The target is Virulence factor domain-containing protein, from Bacteria candidate phyla.

Target sequence: MATYRVISWKGIPSLVEAQDGDRTTRTPLSQRFQDLIDAAAMRQGASESQAYLDGWEAGPVSDRPGSADAVAQAVVAELEGTFEEVLRKTLPSPSPS

Starting minibinder sequence: SELEMRFKALRIKLMSKIIVEFLTNGRTDADIIRAIAEAIEDLHNQVPASMDEKKIEKMAEKKVAKVTKKMLAKKAAAANQ

This is the structural model for those sequences.
């Protein structure tokens, strides 16, 4: 049984932190999520240090069966699967397609 | 201006890269992270817009390493009091 939380920038996931006993694992999402965070920060005008830092947030702690590594990898895989939905919500396009 | 927009985008990119690396390595101390972000902003305000992005990134990494070391030493000294 491990606990985990998702570290996000204004709702855009960045990394998963998981812990089992005393061991803590931190697994970042792929670069496309970081690119999305950067684009969202630019669109919102959050380029100064305090404005940017205000966007970082820790999600709620949850638990899941498995080691910290296994749980982190599973949660990362699930979040990677949501990329297009997160993109659409973060950078809505006026394009008709 | 267009130049100002490119500078803002670069600053965000530098902050994101360094802070995500910091968080990924378990360094979640809020005042150190703030000092890092301020150090990047200060550096970015001091360099010309025409400076090569790779040079700015190297300068930022060096400045961040100095600030981090200083803040960790300061916290260690305070914890011993």
């Amino acid at each position: 049984m491990a606990t985990y939380r998702v570290i996000s920038w204004k709702g855009i996931p960045s990394l998963v932190e998981a812990q089992d006993g005393d061991r803590t694992t931190r697994t970042p999402l792929s670069q496309r999520f970081q690119d999305l965070i950067d684009a969202a920060a630019m669109r919102q005008g959050a380029s100064e240090s305090q404005a940017y830092l205000d966007g970082w947030e820790a999600g709620p702690v949850s638990d899941r069966p498995g080691s910290a590594d296994a749980v982190a990898q599973a949660v990362v895989a699930e979040l990677e699967g949501t990329f297009e939905e997160v993109l659409r919500k973060t950078l809505p396009s006026p394009s008709p397609s | 201006s267009e130049l100002e927009m490119r500078f803002k985008a670069l600053r965000i990119k530098l902050m994101s890269k360094i802070i995500v690396e910091f968080l990924t390595n378990g360094r979640t101390d809020a005042d150190i992270i703030r000092a890092i972000a301020e150090a990047i902003e200060d550096l970015h305000n001091q360099v010309p817009a025409s400076m090569d992005e790779k040079k700015i990134e190297k300068m930022a990494e060096k400045k961040v390493a100095k600030v981090t070391k200083k803040m960790l030493a300061k916290k260690a000294a305070a914890a011993n009091q």

All structures and binding effects here are computed rather than measured.

The first mutant, G26H, is predicted to reduce affinity greatly. The binder's G26, at the end of helix 1, only grazes target R26. With histidine there, the binder cannot be placed reliably, so no contacts explain the loss.

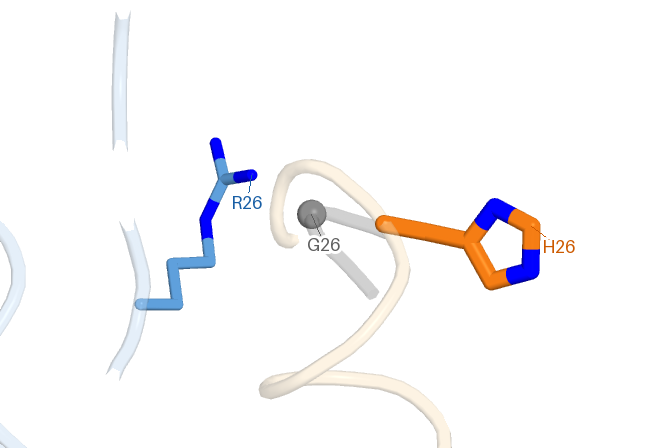
G26H beside target R26, with the old side chain gray, the new one orange and target residues blue. The close-ups each come from a single predicted structure, whose polar contacts are dashed; the discussion ignores those that don't recur across predictions.

As for I12H, the modelled binding is far looser. In the parent sequence, still the starting design, I12 on helix 1 nestles against target D38, A41, M42 and S47. The mutant has no dependable bound structure, but a polar ring plausibly fits badly where an aliphatic side chain meets alanine and methionine.

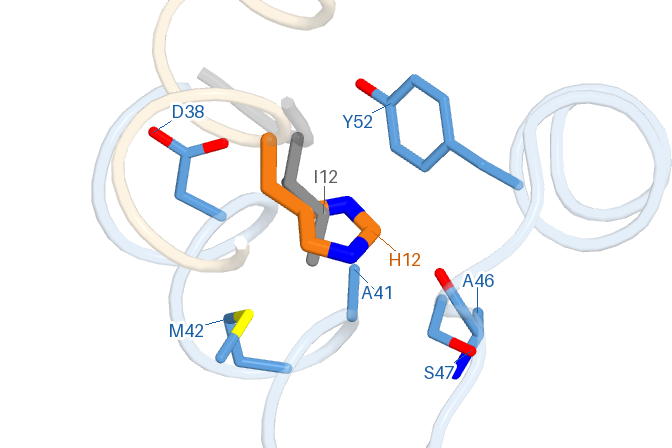
I12H with target D38, A41, M42 and S47.

With R11I, the binder is expected to grip about the same. R11 on helix 1 hydrogen-bonds to the backbone of target S47, whereas isoleucine merely brushes that residue. The bond seems dispensable here, and the parent sequence stays unchanged.

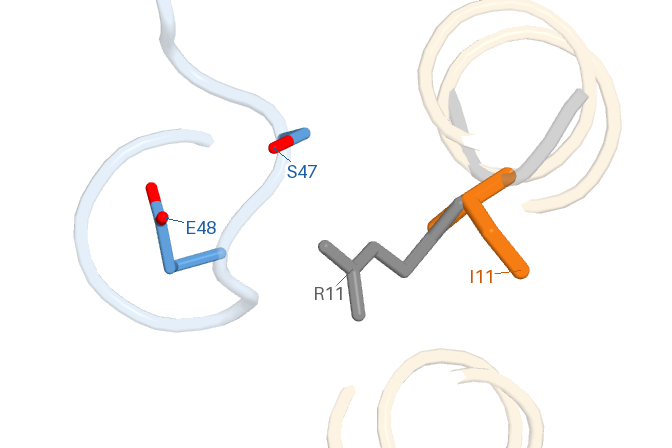
R11I beside target S47 and E48.

Taken as a pair, S16R/L23M is predicted to bind far more tightly, and becomes the parent sequence. On helix 1, S16 hydrogen-bonds to target Q34, D38 and Y52; arginine instead lies against Q34 and D38 and forms a salt bridge with D38. M23 keeps leucine's contacts with target L15 and W56 and also reaches I7. Charge pairing and wider hydrophobic contact could both help, though their shares cannot be separated.

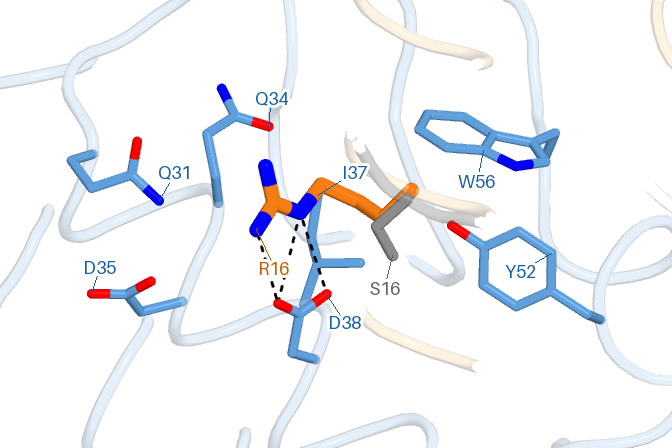
S16R with target Q34, D38 and Y52.

R34E/A37L, on helix 2, is a strongly affinity-reducing change in the prediction. Both positions still touch target L53, and L37 makes a backbone hydrogen bond to target S49, but binder V20 and M23 lose target W56. The bulkier leucine or the reversed charge may shift how the helices sit.

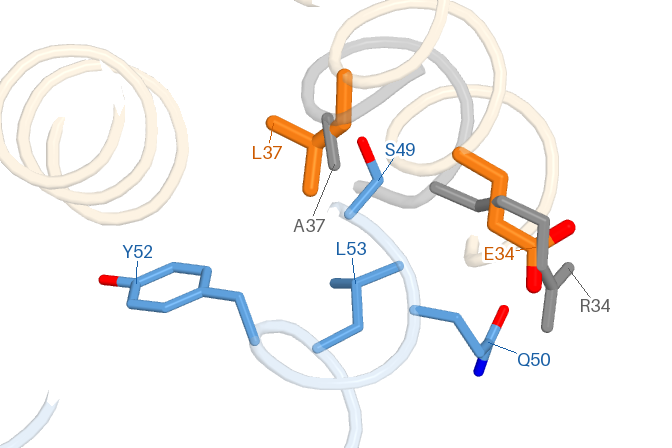
R34E/A37L with target S49, Q50, Y52 and L53.

For R27G, the computed binding is looser. Neither residue at this binder loop position holds a steady target contact. Elsewhere, despite some gains, binder I12, M23 and R34 lose target S47, L15 and L53, respectively, suggesting an indirect effect through the loop's shape.

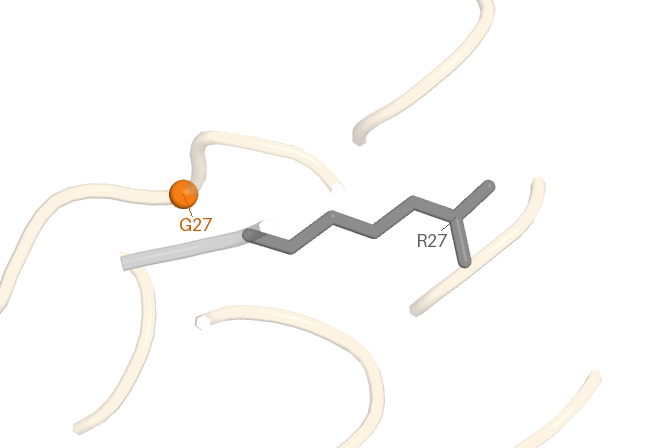
R27G, with the old binder overlaid on the new pose.

With I19R, the predicted grip is far worse. I19 on helix 1 rests against target Y52 and W56. No trustworthy pose emerges for the mutant, but burying a charge in this aromatic patch is probably costly.

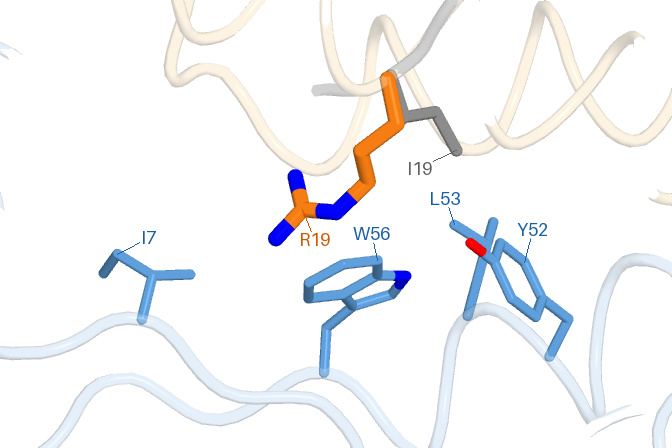
I19R among target I7, Y52, L53 and W56.

Taken alone, A37N is expected to bind much less tightly than the parent sequence. The binder's alanine fits against target S49 and L53, while asparagine finds no lasting partner. Binder R34 also loses target L53, and binder E41 its bond to the target S49 backbone. There may be too little room here for a larger side chain.

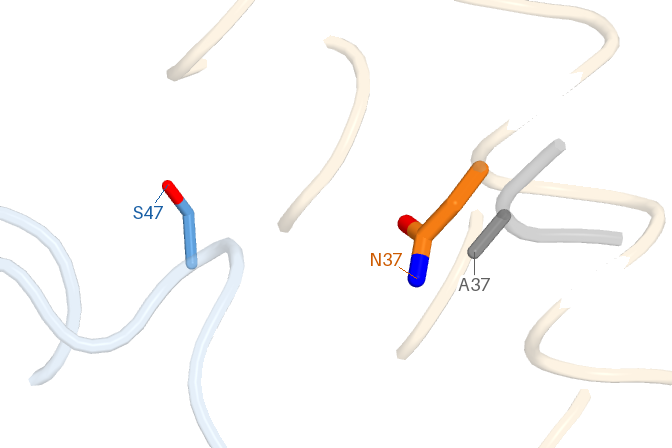
A37N and target S47, with the old binder overlaid on the new pose.

M15S/I33V is computed to reduce affinity. S15 on helix 1 still meets target Y52, and V33 on helix 2, like isoleucine, only skims target L53, but binder A37 loses target S49. Both side chains shrink, so thinner hydrophobic packing is a plausible cause.

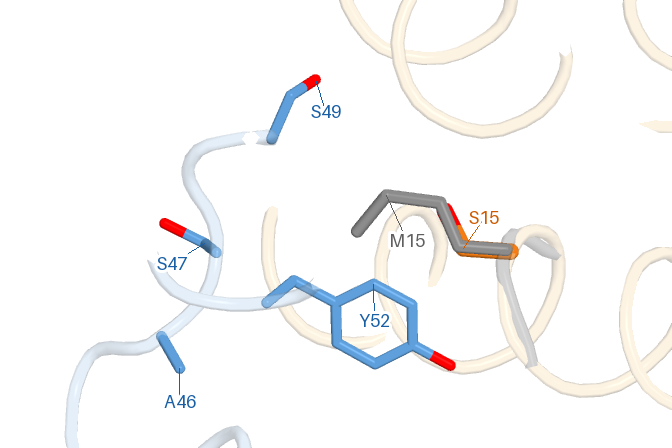
M15S with target A46, S47, S49 and Y52.

As for I19M/E41F, predicted binding is much looser. Binder M19 keeps target W56 but gives up Y52. On helix 2, E41 hydrogen-bonds to the side chain and backbone of target S49, whereas phenylalanine just leans on E48 and S49. Either loss could account for the result.

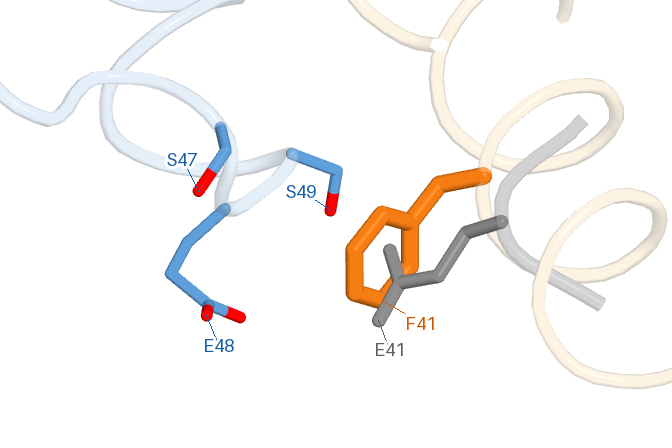
E41F beside target S47, E48 and S49.

With R11K, the binder is predicted to grip better, and this mutant becomes the parent sequence. Lysine retains the hydrogen bond to the backbone of target S47 and also settles against that residue. Its slimmer tip may allow a closer fit while preserving the positive charge.

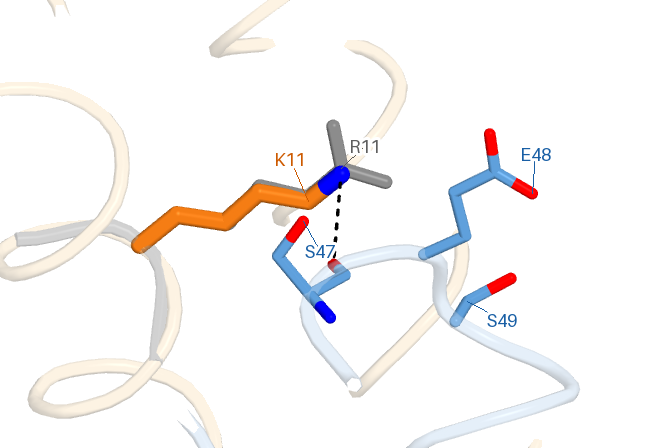
R11K beside target S47, E48 and S49.

Taken together, K8Y/K11E is expected to bind far less tightly. On helix 1, Y8 touches target M42 and S47 as lysine does, but E11 loses hold of S47. Since isoleucine at 11 gave up that hydrogen bond harmlessly, a negative charge near target E48 is a likelier problem, although the tyrosine may contribute.

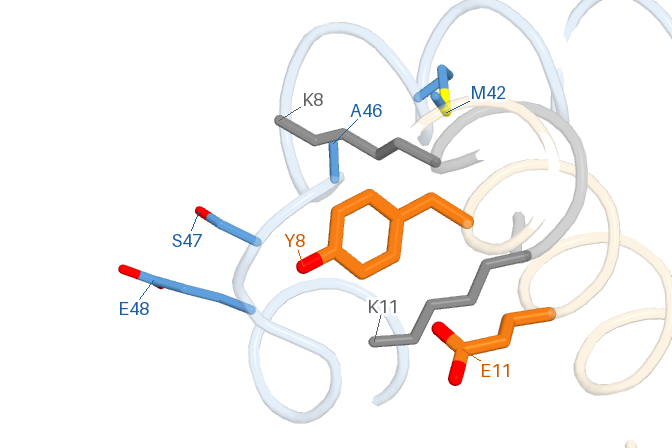
K8Y/K11E with target M42, A46, S47 and E48.

M23W sharply reduces the modelled affinity. The binder's tryptophan keeps target I7 and L15 and adds a backbone hydrogen bond to target R26, but loses W56. A rigid ring apparently cannot follow this surface as flexible methionine does.

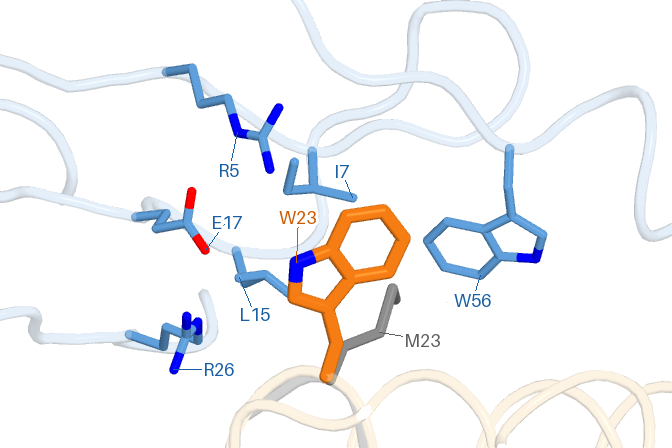
M23W among target I7, L15, R26 and W56.

For K8Y/M23Y, binding is predicted to be far looser. Binder Y8 again keeps target M42 and S47. Binder Y23 retains target I7 but trades L15 and W56 for A58 and a backbone hydrogen bond to R5. This echoes M23W, though K8Y may share the blame.

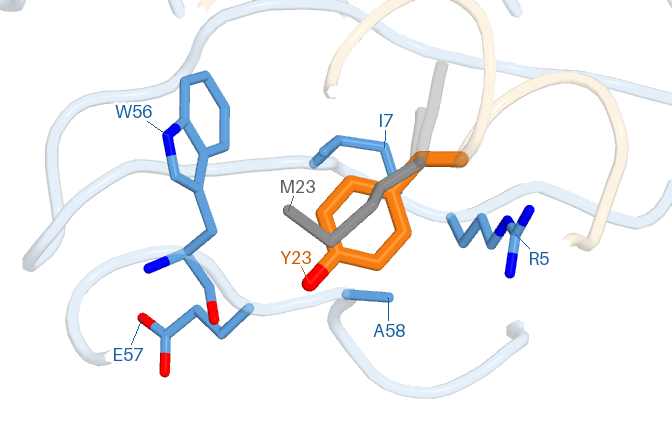
M23Y near target R5, I7, W56 and A58, with the old binder overlaid on the new pose.

With G26H on the current parent sequence, the computed grip is about the same, and the mutation is not kept. H26 turns a glancing contact with target R26 into a backbone hydrogen bond, while binder A37 loses target S49. The contrast with the first mutant suggests that this mutation's effect depends on the surrounding sequence.

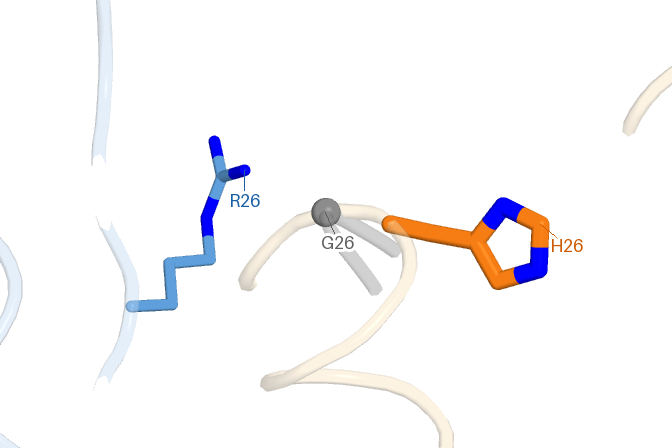
G26H beside target R26.

Taken as a pair, R34P/E41M is predicted to bind much less tightly. Binder position 34 loses target L53, position 41 loses its hydrogen bonds to target S49, and binder V20 and M23 leave target W56. Proline may distort helix 2, and methionine cannot replace glutamate's hydrogen bonding.

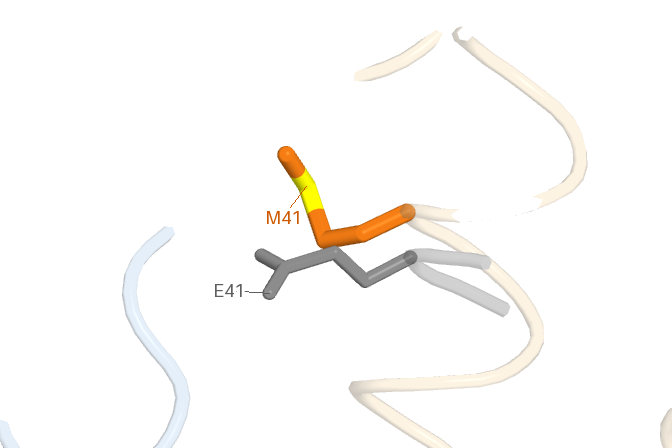
E41M, with the old binder overlaid on the new pose.

R27G on the current parent sequence greatly reduces predicted affinity. Again, neither residue engages the target steadily. Contacts shift along helix 1, where K11, R16 and M23 lose their packing with target S47, D38 and L15, respectively, so the harm again looks indirect.

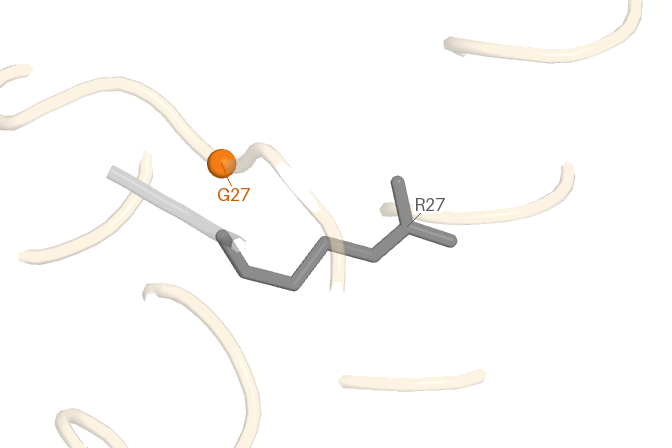
R27G, with the old binder laid over the new pose.

As for G26H/R27G, predicted binding is tighter, and both mutations are kept. Binder H26 only grazes target R26, and G27 now brushes target E17 and R26. The clearer change is at the binder's neighboring T28, which gains a hydrogen bond to target R5 and contact with I7, although binder A37 loses target S49. On this same parent sequence, one mutation alone is neutral and the other very harmful, so the gain needs both, perhaps because together they reshape the loop.

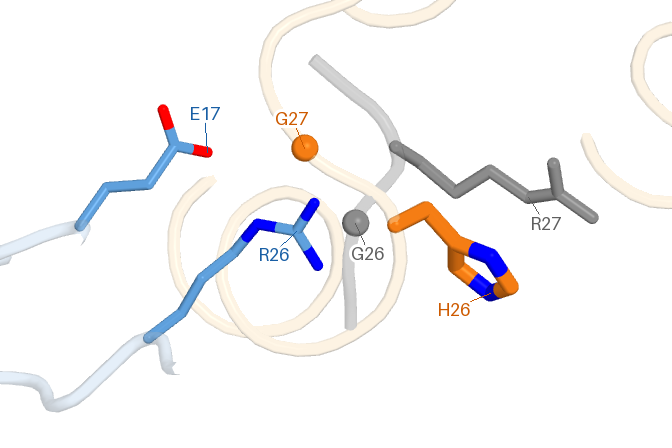
G26H/R27G beside target E17 and R26.

The best design overall is R11K/S16R/L23M/G26H/R27G. It has a confidently modelled interface and is predicted to bind far more tightly than the starting design.

Final sequence: SELEMRFKALKIKLMRKIIVEFMTNHGTDADIIRAIAEAIEDLHNQVPASMDEKKIEKMAEKKVAKVTKKMLAKKAAAANQ

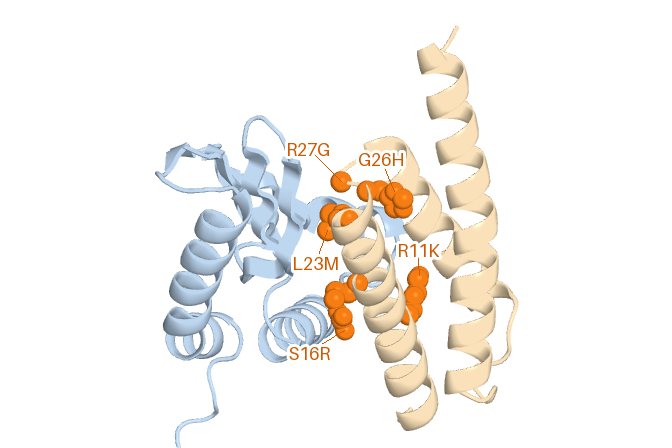
The final complex, with the target pale blue, the binder pale orange and side chains that differ from the start as orange spheres.

The predictions favor a binder whose helix 1 presents a hydrophobic, nonaromatic face: I12 against target A41 and M42, M15 and I19 against target Y52, I19 and V20 against target W56, and a flexible M23 spanning target I7, L15 and W56. Alongside these, they favor arginine at 16 to pair with target D38 and lysine at 11 for the target S47 backbone. On helix 2, they favor a small A37, with R34 beside it on target L53, and E41 hydrogen-bonding to target S49. H26 and G27 are favored as a pair, with binder T28 reaching target R5 and I7.

They disfavor polar or charged replacements at binder positions 12 and 19, aromatic rings at 23, larger residues at 37, and G27 without H26. On the less certain evidence of double mutants, they also argue against an acid at 11, a short side chain at 15, proline in helix 2 and a nonpolar residue at 41.